The site on this DUF1540 domain-containing protein poses a mixed chemical problem. Its loops and short helical stretches set aromatic and aliphatic side chains beside charges of both signs, with backbone groups available for hydrogen bonding. A binder has to cover the greasy parts without stranding the polar ones. Ours is a nanobody, and each candidate is made from the best design so far and compared with it. All structures here are predicted, and every effect on binding is a computed judgment of the modelled interface, not a measurement.

Target: MATRVDCNARTCGYNENSKCNKKNIDVEGLFAKSKIGTFCQSFKNPHDSQNLMKEIASEMTGGDNVIHVSCSANYCVYNKDNYCSAREITVGNEEAKYRSETQCDSFKLR

Starting nanobody: DVQLVESGGGLVQPGGSLRLSCAASESVPMDSRDAWYRQGPGEQRELVAVIRVRGRTFYADSVKGRFTISRDNAKNMVYLLMSNLRPEDTAVYYCNRGPGRPWGQGTQVTVSS

Computed backbone of the complex, before any changes:
């Protein structure tokens, strides 16, 4: 099942109008019991390297913004066999400059 | 090829303190973080502390106010200072930098009641 991903991390090159436009993303959160232990592994800041801009462009969706979310957060209620079963999630930290500064704000401990 | 080696565990009385160390073979990448996890007897592993690349820290509720994670970038070391230890803190403690990285053997902390 695909998930609608709202994203507040405006520095991510896949972020367009507060929505994730990457076809597939990975959320890391193994053994986390709160959202602060999660982050979007797929986050890329195009200002970190010039070659990232081409990579990001090749991985953007056509704008339907329903994407496949793999997730290692085994204690999250929405995690089904390492995939997100939520219909909609929010990825946060507006001030993130690096992927490890992001988080899944929709995380819910099971 | 980053190797993380945990050390500093031991036997301590309730209320005591320990400092765990995590030695890395290379410096922290700008897009990563350092974290401490623990697994007690018969329990599932849990994340207990995180230090992000720009130094912001986060803690599990069960250890907040008692544990402090810190990093020395010059020495490629990550530390977990554990204070006011309780029997419930008895566990093998692991450090890890992210998904897909193998776990080390960890370091045993035993708080004897």
């Amino acid at each position: 099942m695909a998930t609608r991903v709202d994203c507040n991390a405006r520095t991510c090159g896949y972020n367009e109008n507060s929505k994730c436009n990457k076809k597939n993303i990975d959320v890391e959160g193994l053994f986390a019991k709160s959202k602060i232990g999660t982050f979007c592994q797929s986050f890329k800041n195009p200002h970190d390297s010039q070659n990232l801009m081409k990579e990001i462009a090749s991985e953007m969706t056509g704008g339907d913004n329903v994407i496949h979310v793999s997730c290692s957060a085994n204690y999250c209620v929405y995690n089904k066999d390492n995939y997100c079963s939520a219909r909609e999630i929010t990825v946060g930290n507006e001030e993130a400059k690096y992927r490890s500064e992001t988080q899944c704000d929709s995380f819910k401990l099971r | 090829d980053v190797q993380l080696v945990e050390s500093g565990g031991g036997l301590v009385q309730p209320g005591g303190s320990l400092r765990l160390s995590c030695a890395a073979s290379e410096s922290v990448p700008m897009d990563s973080r350092d974290a401490w996890y623990r697994q007690g007897p018969g329990e599932q592993r849990e994340l207990v502390a995180v230090i992000r690349v720009r130094g912001r820290t986060f803690y599990a509720d069960s250890v907040k106010g008692r544990f402090t994670i810190s990093r020395d970038n010059a020495k490629n070391m990550v530390y977990l200072l554990m204070s006011n230890l309780r029997p419930e803190d008895t566990a093998v403690y692991y450090c890890n930098r992210g998904p897909g990285r193998p776990w080390g053997q960890g370091t045993q902390v035993t708080v004897s009641s």

Numbering runs sequentially along each chain, with no antibody scheme, and edits are always to the nanobody. In the starting model, CDR1 and CDR2 meet the target's stretch from K97 to E101, and CDR3 touches its E28. The framework lies against the target's F31, K33 and Y75.

## Candidate 1: position 33

We begin in CDR1 with R to M at position 33. The arginine hydrogen-bonds to the backbone of the target's G37 and rests against its F39 and S100. Predicted binding is sharply reduced, and the complex can no longer be placed with confidence. Methionine offers a long, flexible chain but cannot donate that hydrogen bond, which suggests the polar tip matters.

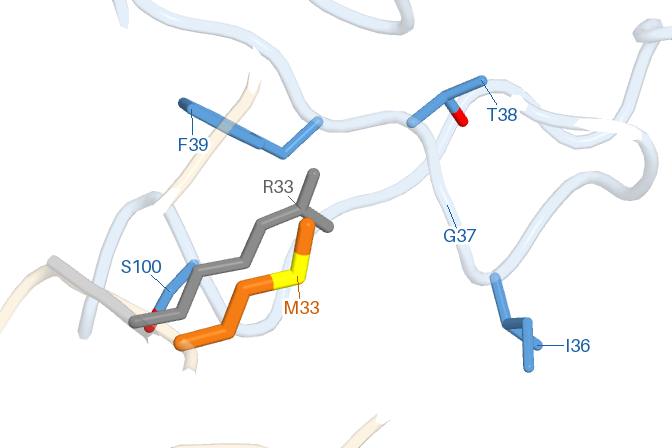
R to M at position 33 near the target's G37, F39 and S100, with the old side chain gray, the new one orange and target residues blue. Only one of the repeated predictions is pictured each time, with dashes for its possible hydrogen bonds; the text follows the consensus of the predictions, so the two can differ.

## Candidate 2: position 32

Next door, the edit is S to R at position 32, where the serine makes a backbone hydrogen bond with the target's S100. The calculation strongly disfavors it and gives no reliable binding mode. Arginine may be too bulky here, and it would bring positive charge close to the target's R99.

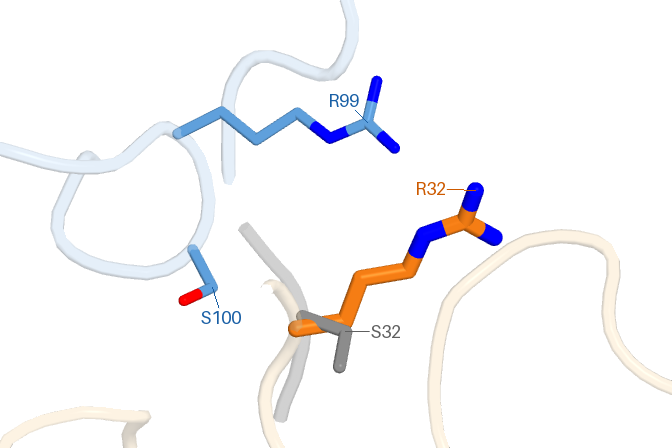
S to R at position 32, laid onto the earlier design's pose, with the target's R99 and S100.

## Candidate 3: position 99

In CDR3 we have P to G at position 99, replacing a proline that leans on the target's E28. Computed binding goes up, and this becomes the best design so far. Glycine only grazes E28, but the nanobody's D31 gains packing on the target's Y98 and a backbone hydrogen bond with its S100. A looser CDR3 may let CDR1 settle differently in this design, though the link is indirect.

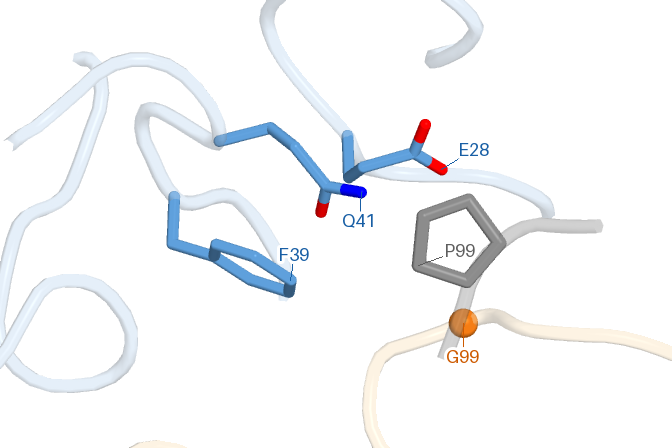
P to G at position 99, with the target's E28, F39 and Q41.

## Candidate 4: positions 32 and 58

Two edits come together: S to G at position 32, at the backbone hydrogen bond with the target's S100, and F to I at position 58, where a CDR2 phenylalanine lies on the target's I36. The pair is computed to be very unfavorable, leaving the docking uncertain. Glycine could loosen CDR1, or branched isoleucine could fit poorly, and we cannot separate the two.

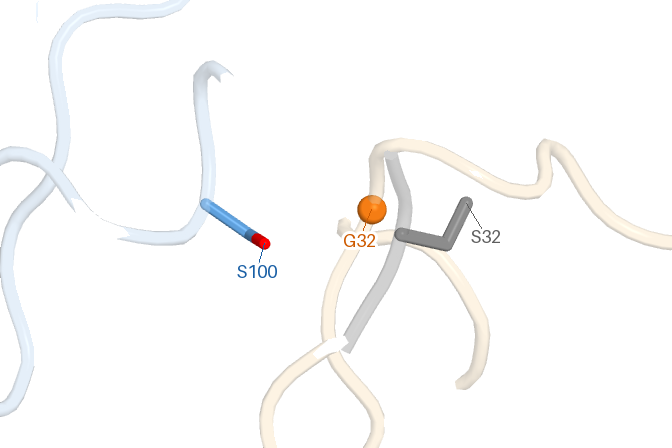
S to G at position 32, with the target's S100.

## Candidate 5: positions 33 and 98

This candidate combines R to M at position 33 with G to D at position 98. The arginine holds the target's G37 backbone and touches its F39 and S100, while the CDR3 glycine just brushes its E28 and F39. Computed binding goes down steeply, with no dependable model of the complex. The methionine did as much alone, so we learn little about the aspartate.

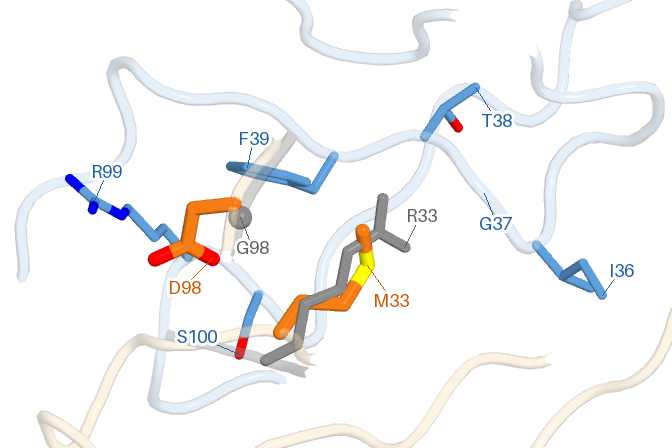
R to M at position 33 and G to D at position 98, with the target's G37, F39, R99 and S100.

## Candidate 6: position 98

Now G to D at position 98 stands alone, again replacing the glycine that skims the target's E28 and F39. Predicted binding is improved, and the edit is carried forward. The aspartate packs against F39 and forms a salt bridge with the target's R99, plausibly putting a nearly empty position to use. The nanobody's D31 trades its contacts with the target's Y98 and S100 for a backbone hydrogen bond with R99.

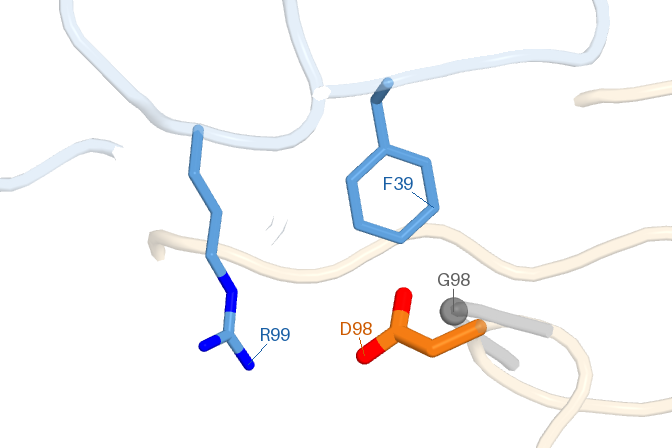
G to D at position 98, with the target's F39 and R99.

## Candidate 7: position 99

The edit is G to L at position 99, where glycine has only glancing contact with the target's E28 and L30. Predicted binding is essentially unchanged, so glycine stays. Leucine finds little to cover, just reaching the target's Q41 and R99. The nanobody's D98 loses its salt bridge while its R52 gains a hydrogen bond to the target's Q103, and such shifts may offset one another.

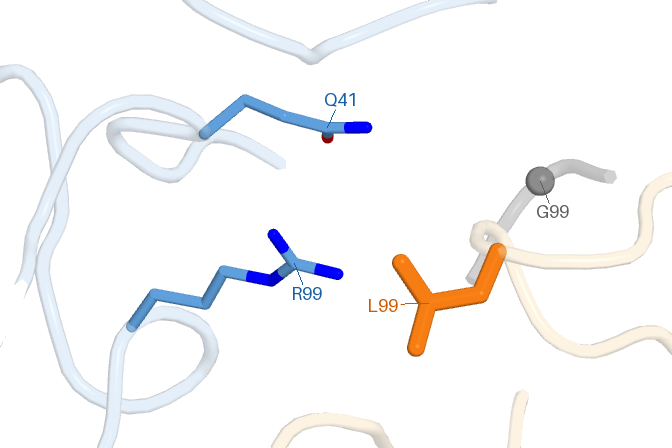
G to L at position 99, with the old binder laid onto the new pose and the target's Q41 and R99 drawn.

## Candidate 8: position 58

F to W at position 58 enlarges the ring that sits on the target's I36. This is predicted to diminish binding greatly. Tryptophan still covers I36, and some new packing appears elsewhere, but the nanobody's D31 and S32 lose their backbone hydrogen bonds with the target's R99 and S100. Its R52 also comes off the target's E101. The larger ring probably shifts the nanobody out of register.

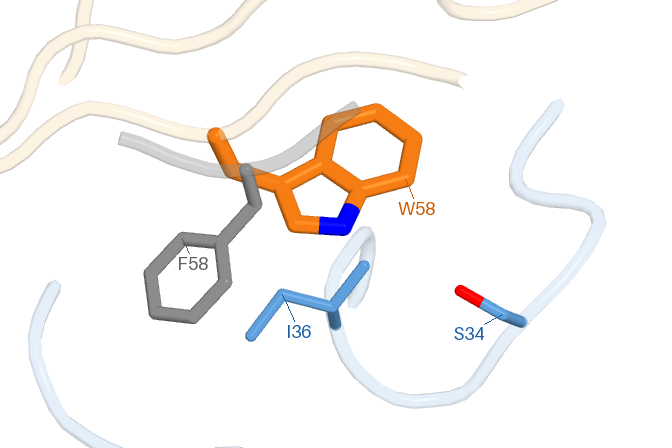
F to W at position 58, with the target's S34 and I36.

## Candidate 9: position 31

D to E at position 31 keeps the charge and adds a methylene. The aspartate engages the target's R99 through packing, a salt bridge and a backbone hydrogen bond. The edit is disfavored by the calculation. Glutamate gives up all of these and lies against the target's Y98 instead, so the fit here seems to depend on side-chain length.

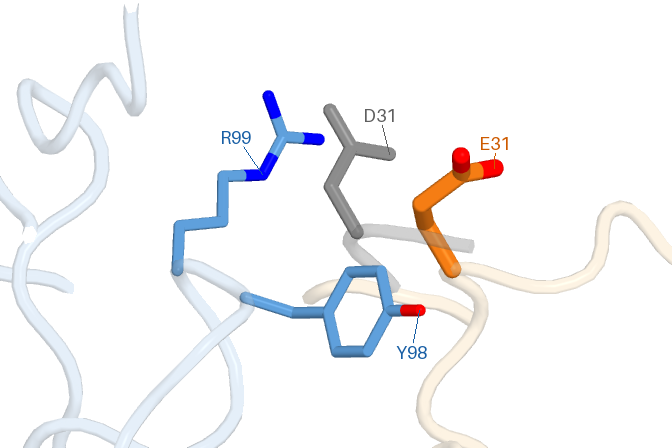
D to E at position 31, with the target's Y98 and R99.

## Candidate 10: position 54

In CDR2, the edit is R to G at position 54. The arginine lies along the target's K97 and Y98 and pairs with its E101, though it also sits near the like charge of K97. Predicted binding is heavily reduced, and no trustworthy complex emerges. Glycine removes packing and charge together and loosens the backbone, so this edit alone cannot say which matters.

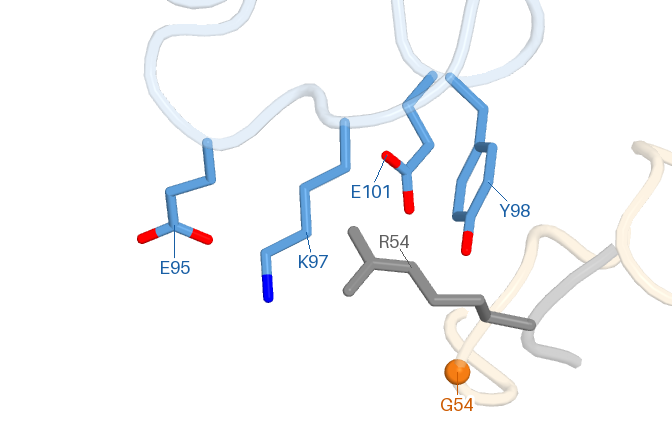
R to G at position 54, with the target's E95, K97, Y98 and E101.

## Candidate 11: position 58

With F to D at position 58, a small acid replaces the ring on the target's I36. The calculation favors it, making this the best design so far. Aspartate still touches I36, and the nanobody's R52 now hydrogen-bonds to that residue's backbone, although its L47 loses contact with the target's A32. An acid is an unexpected neighbor for isoleucine, but it may make room for R52 or help orient it.

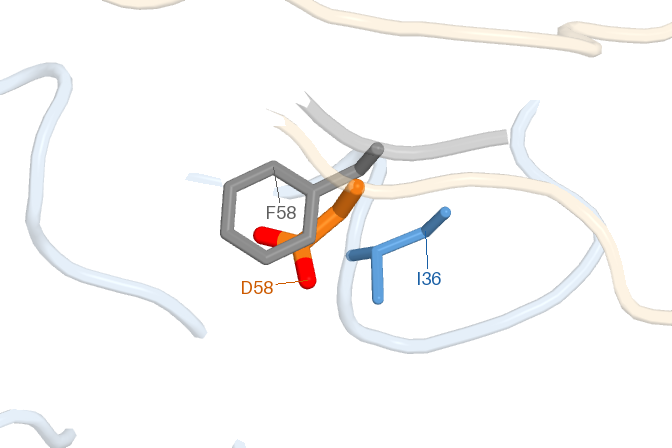
F to D at position 58, with the target's I36.

## Candidate 12: positions 29 and 53

Here P to D at position 29 accompanies V to G at position 53. The CDR1 proline has no persistent target contact, while the CDR2 valine rests on the target's Y98. Together they are predicted to boost binding, and both are kept.

The new aspartate also makes no lasting contact, and the glycine only grazes the target's S100. The nanobody's D31 loses its salt bridge with the target's R99 but hydrogen-bonds to that residue's backbone and pairs main chain to main chain with S100. The loops may be seating more closely, but neither edit can be credited alone.

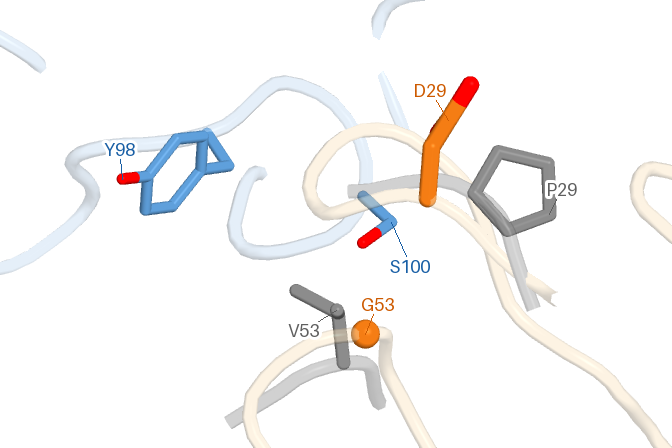
V to G at position 53 and P to D at position 29, with the target's Y98 and S100.

## Candidate 13: positions 59 and 99

The edits are Y to L at position 59, in CDR2, and G to P at position 99. The old residues lightly touch the target's I36 and E28, respectively. Computed binding holds about level, and neither is adopted. Leucine stays marginal, proline packs against the target's E28 and Q41, and the nanobody's D31 loses its main-chain pairing with the target's S100. Glycine's earlier advantage may therefore depend on the surrounding sequence.

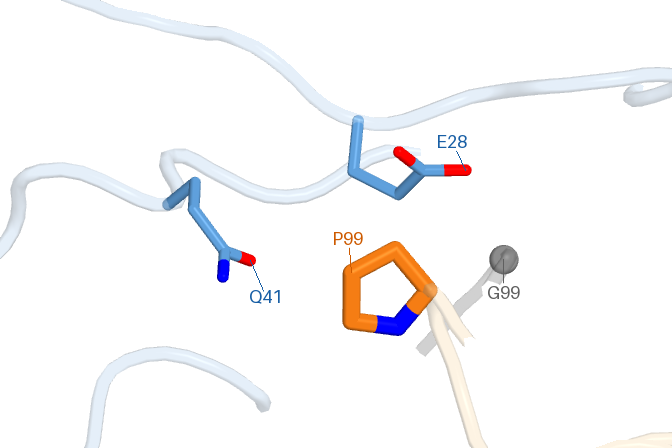
G to P at position 99, with the target's E28 and Q41.

## Candidate 14: position 54

R to K at position 54 keeps a positive charge where arginine contacts the target's K97, Y98 and E101. The calculation has no clear preference, so arginine remains. Lysine retains only the packing on Y98, and the nanobody's M30 gains a backbone hydrogen bond with the target's S100. The salt bridge to E101 looks dispensable.

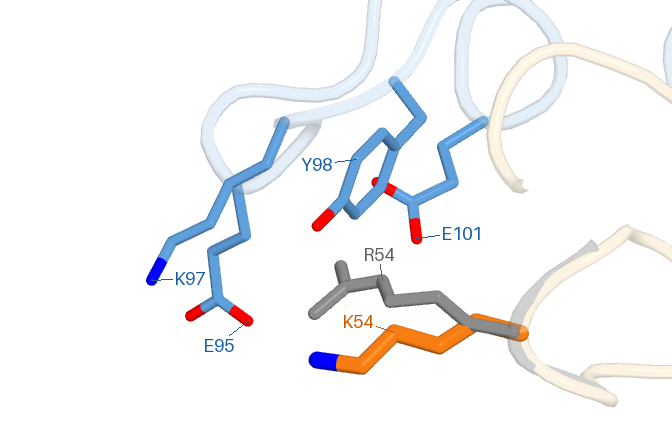
R to K at position 54, with the target's E95, K97, Y98 and E101.

## Candidate 15: positions 32 and 99

S to H at position 32 is paired with G to Q at position 99. The serine has its backbone hydrogen bond with the target's S100, and the glycine is in faint contact with its E28. The combination is computed to be unfavorable.

Glutamine packs against the target's E28 and F39 and hydrogen-bonds to its L30 backbone. Histidine, however, scarcely reaches S100, and the nanobody's M30 and D31 lose their packing on the target's Y98 and R99, respectively. Crowding in CDR1 would fit the earlier arginine result, but the histidine is not tested alone.

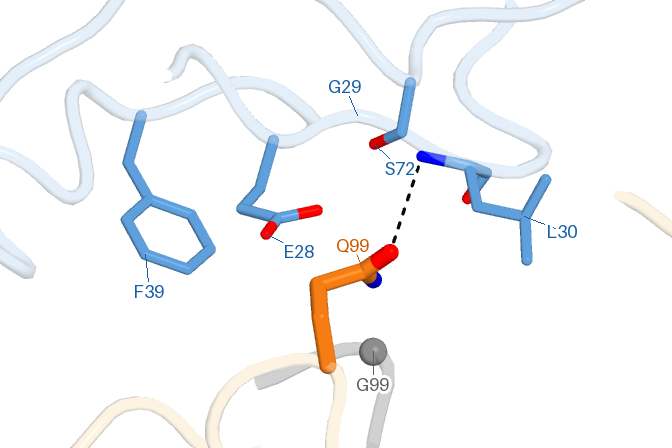
G to Q at position 99, with the target's E28, L30 and F39.

## Candidate 16: position 54

R to L at position 54 puts a neutral side chain where arginine meets the target's K97, Y98 and E101. Predicted binding is about the same, and the edit is not kept. Leucine, like lysine, packs only on Y98. Set beside the glycine result, this suggests that covering the tyrosine matters more than charge, perhaps because attraction to E101 is offset by repulsion from K97.

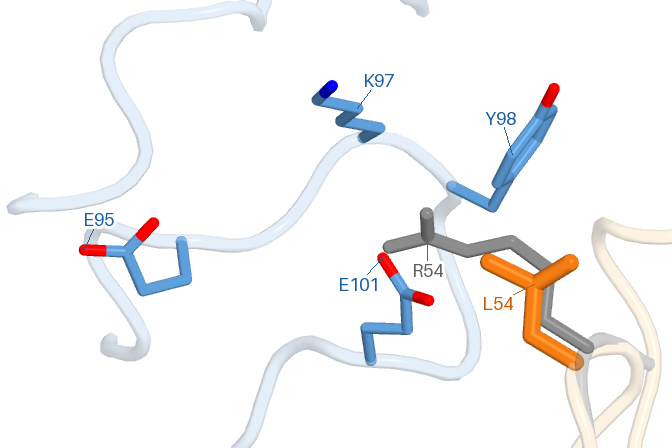
R to L at position 54, with the target's E95, K97, Y98 and E101.

## Candidate 17: positions 32 and 59

This candidate has S to D at position 32, at the backbone hydrogen bond with the target's S100, and Y to R at position 59, on the fringe of its I36. Computed binding hardly moves, so the best design so far stands. Aspartate preserves the hydrogen bond and adds a salt bridge with the target's R99, while arginine stays peripheral. The nanobody's D31 loses its main-chain pairing with S100, which may cancel any gain.

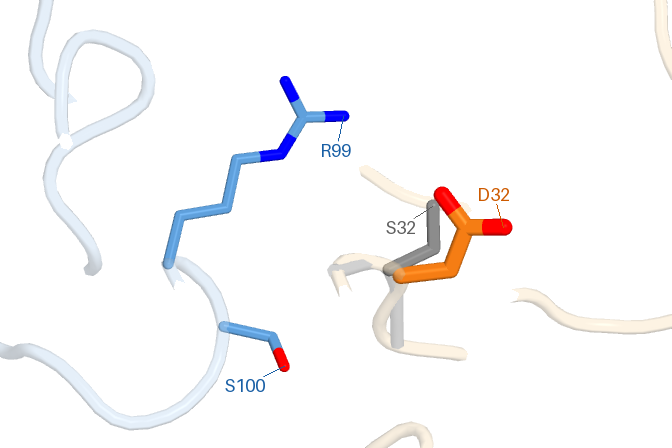
S to D at position 32, with the target's R99 and S100.

## Candidate 18: position 59

Y to S at position 59 removes a ring that only skims the target's I36. The edit is computed to be roughly neutral and is left out. Serine is just as distant a partner, and backbone hydrogen bonds around the target's S100 are reshuffled. This position seems to contribute little.

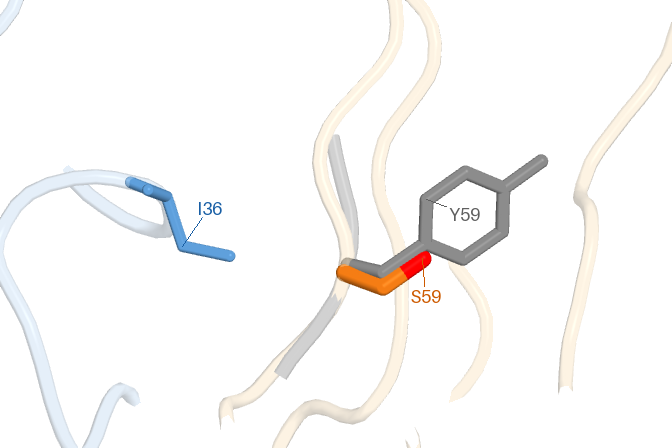
Y to S at position 59, with the target's I36.

## The resulting design

The best design overall is candidate 12. It carries P to D at position 29, V to G at position 53, F to D at position 58, G to D at position 98 and P to G at position 99. Its predicted binding is greatly improved over the start, and its interface is modelled with confidence.

Final nanobody: DVQLVESGGGLVQPGGSLRLSCAASESVDMDSRDAWYRQGPGEQRELVAVIRGRGRTDYADSVKGRFTISRDNAKNMVYLLMSNLRPEDTAVYYCNRDGGRPWGQGTQVTVSS

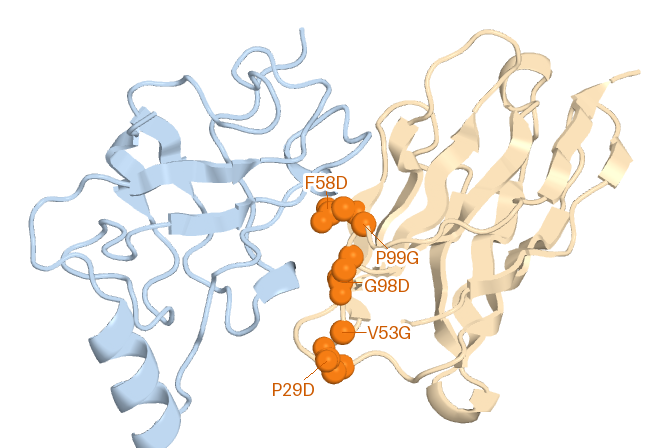
The whole final complex, with the target pale blue, the binder pale orange and side chains that differ from the start as orange spheres.

## What this target wants

The predictions favor a CDR1 fitted closely to the target's R99 and S100, with a short acid at nanobody position 31 and a compact polar residue, serine or possibly aspartate, at 32. Arginine at 33 reaches the target's G37 backbone. In CDR2, R52 hydrogen-bonds to the target's backbone, and position 54 needs enough side chain to cover the target's Y98, charged or not. Aspartate is favored at 58, beside the target's I36, and at 98, against its F39.

Nanobody positions 59 and 99 appear tolerant, while D29 and G53 are supported only as a pair. The framework's Y37, R45, L47 and W103 meet the target's F31, and its E46 pairs with the target's K33, though none of these was edited.

The calculations argue against lengthening the acid at 31, adding bulk at 32 or 58, replacing arginine with methionine at 33, and stripping 54 down to glycine. Overall, they favor close fit and satisfied backbone groups over extra hydrophobic bulk.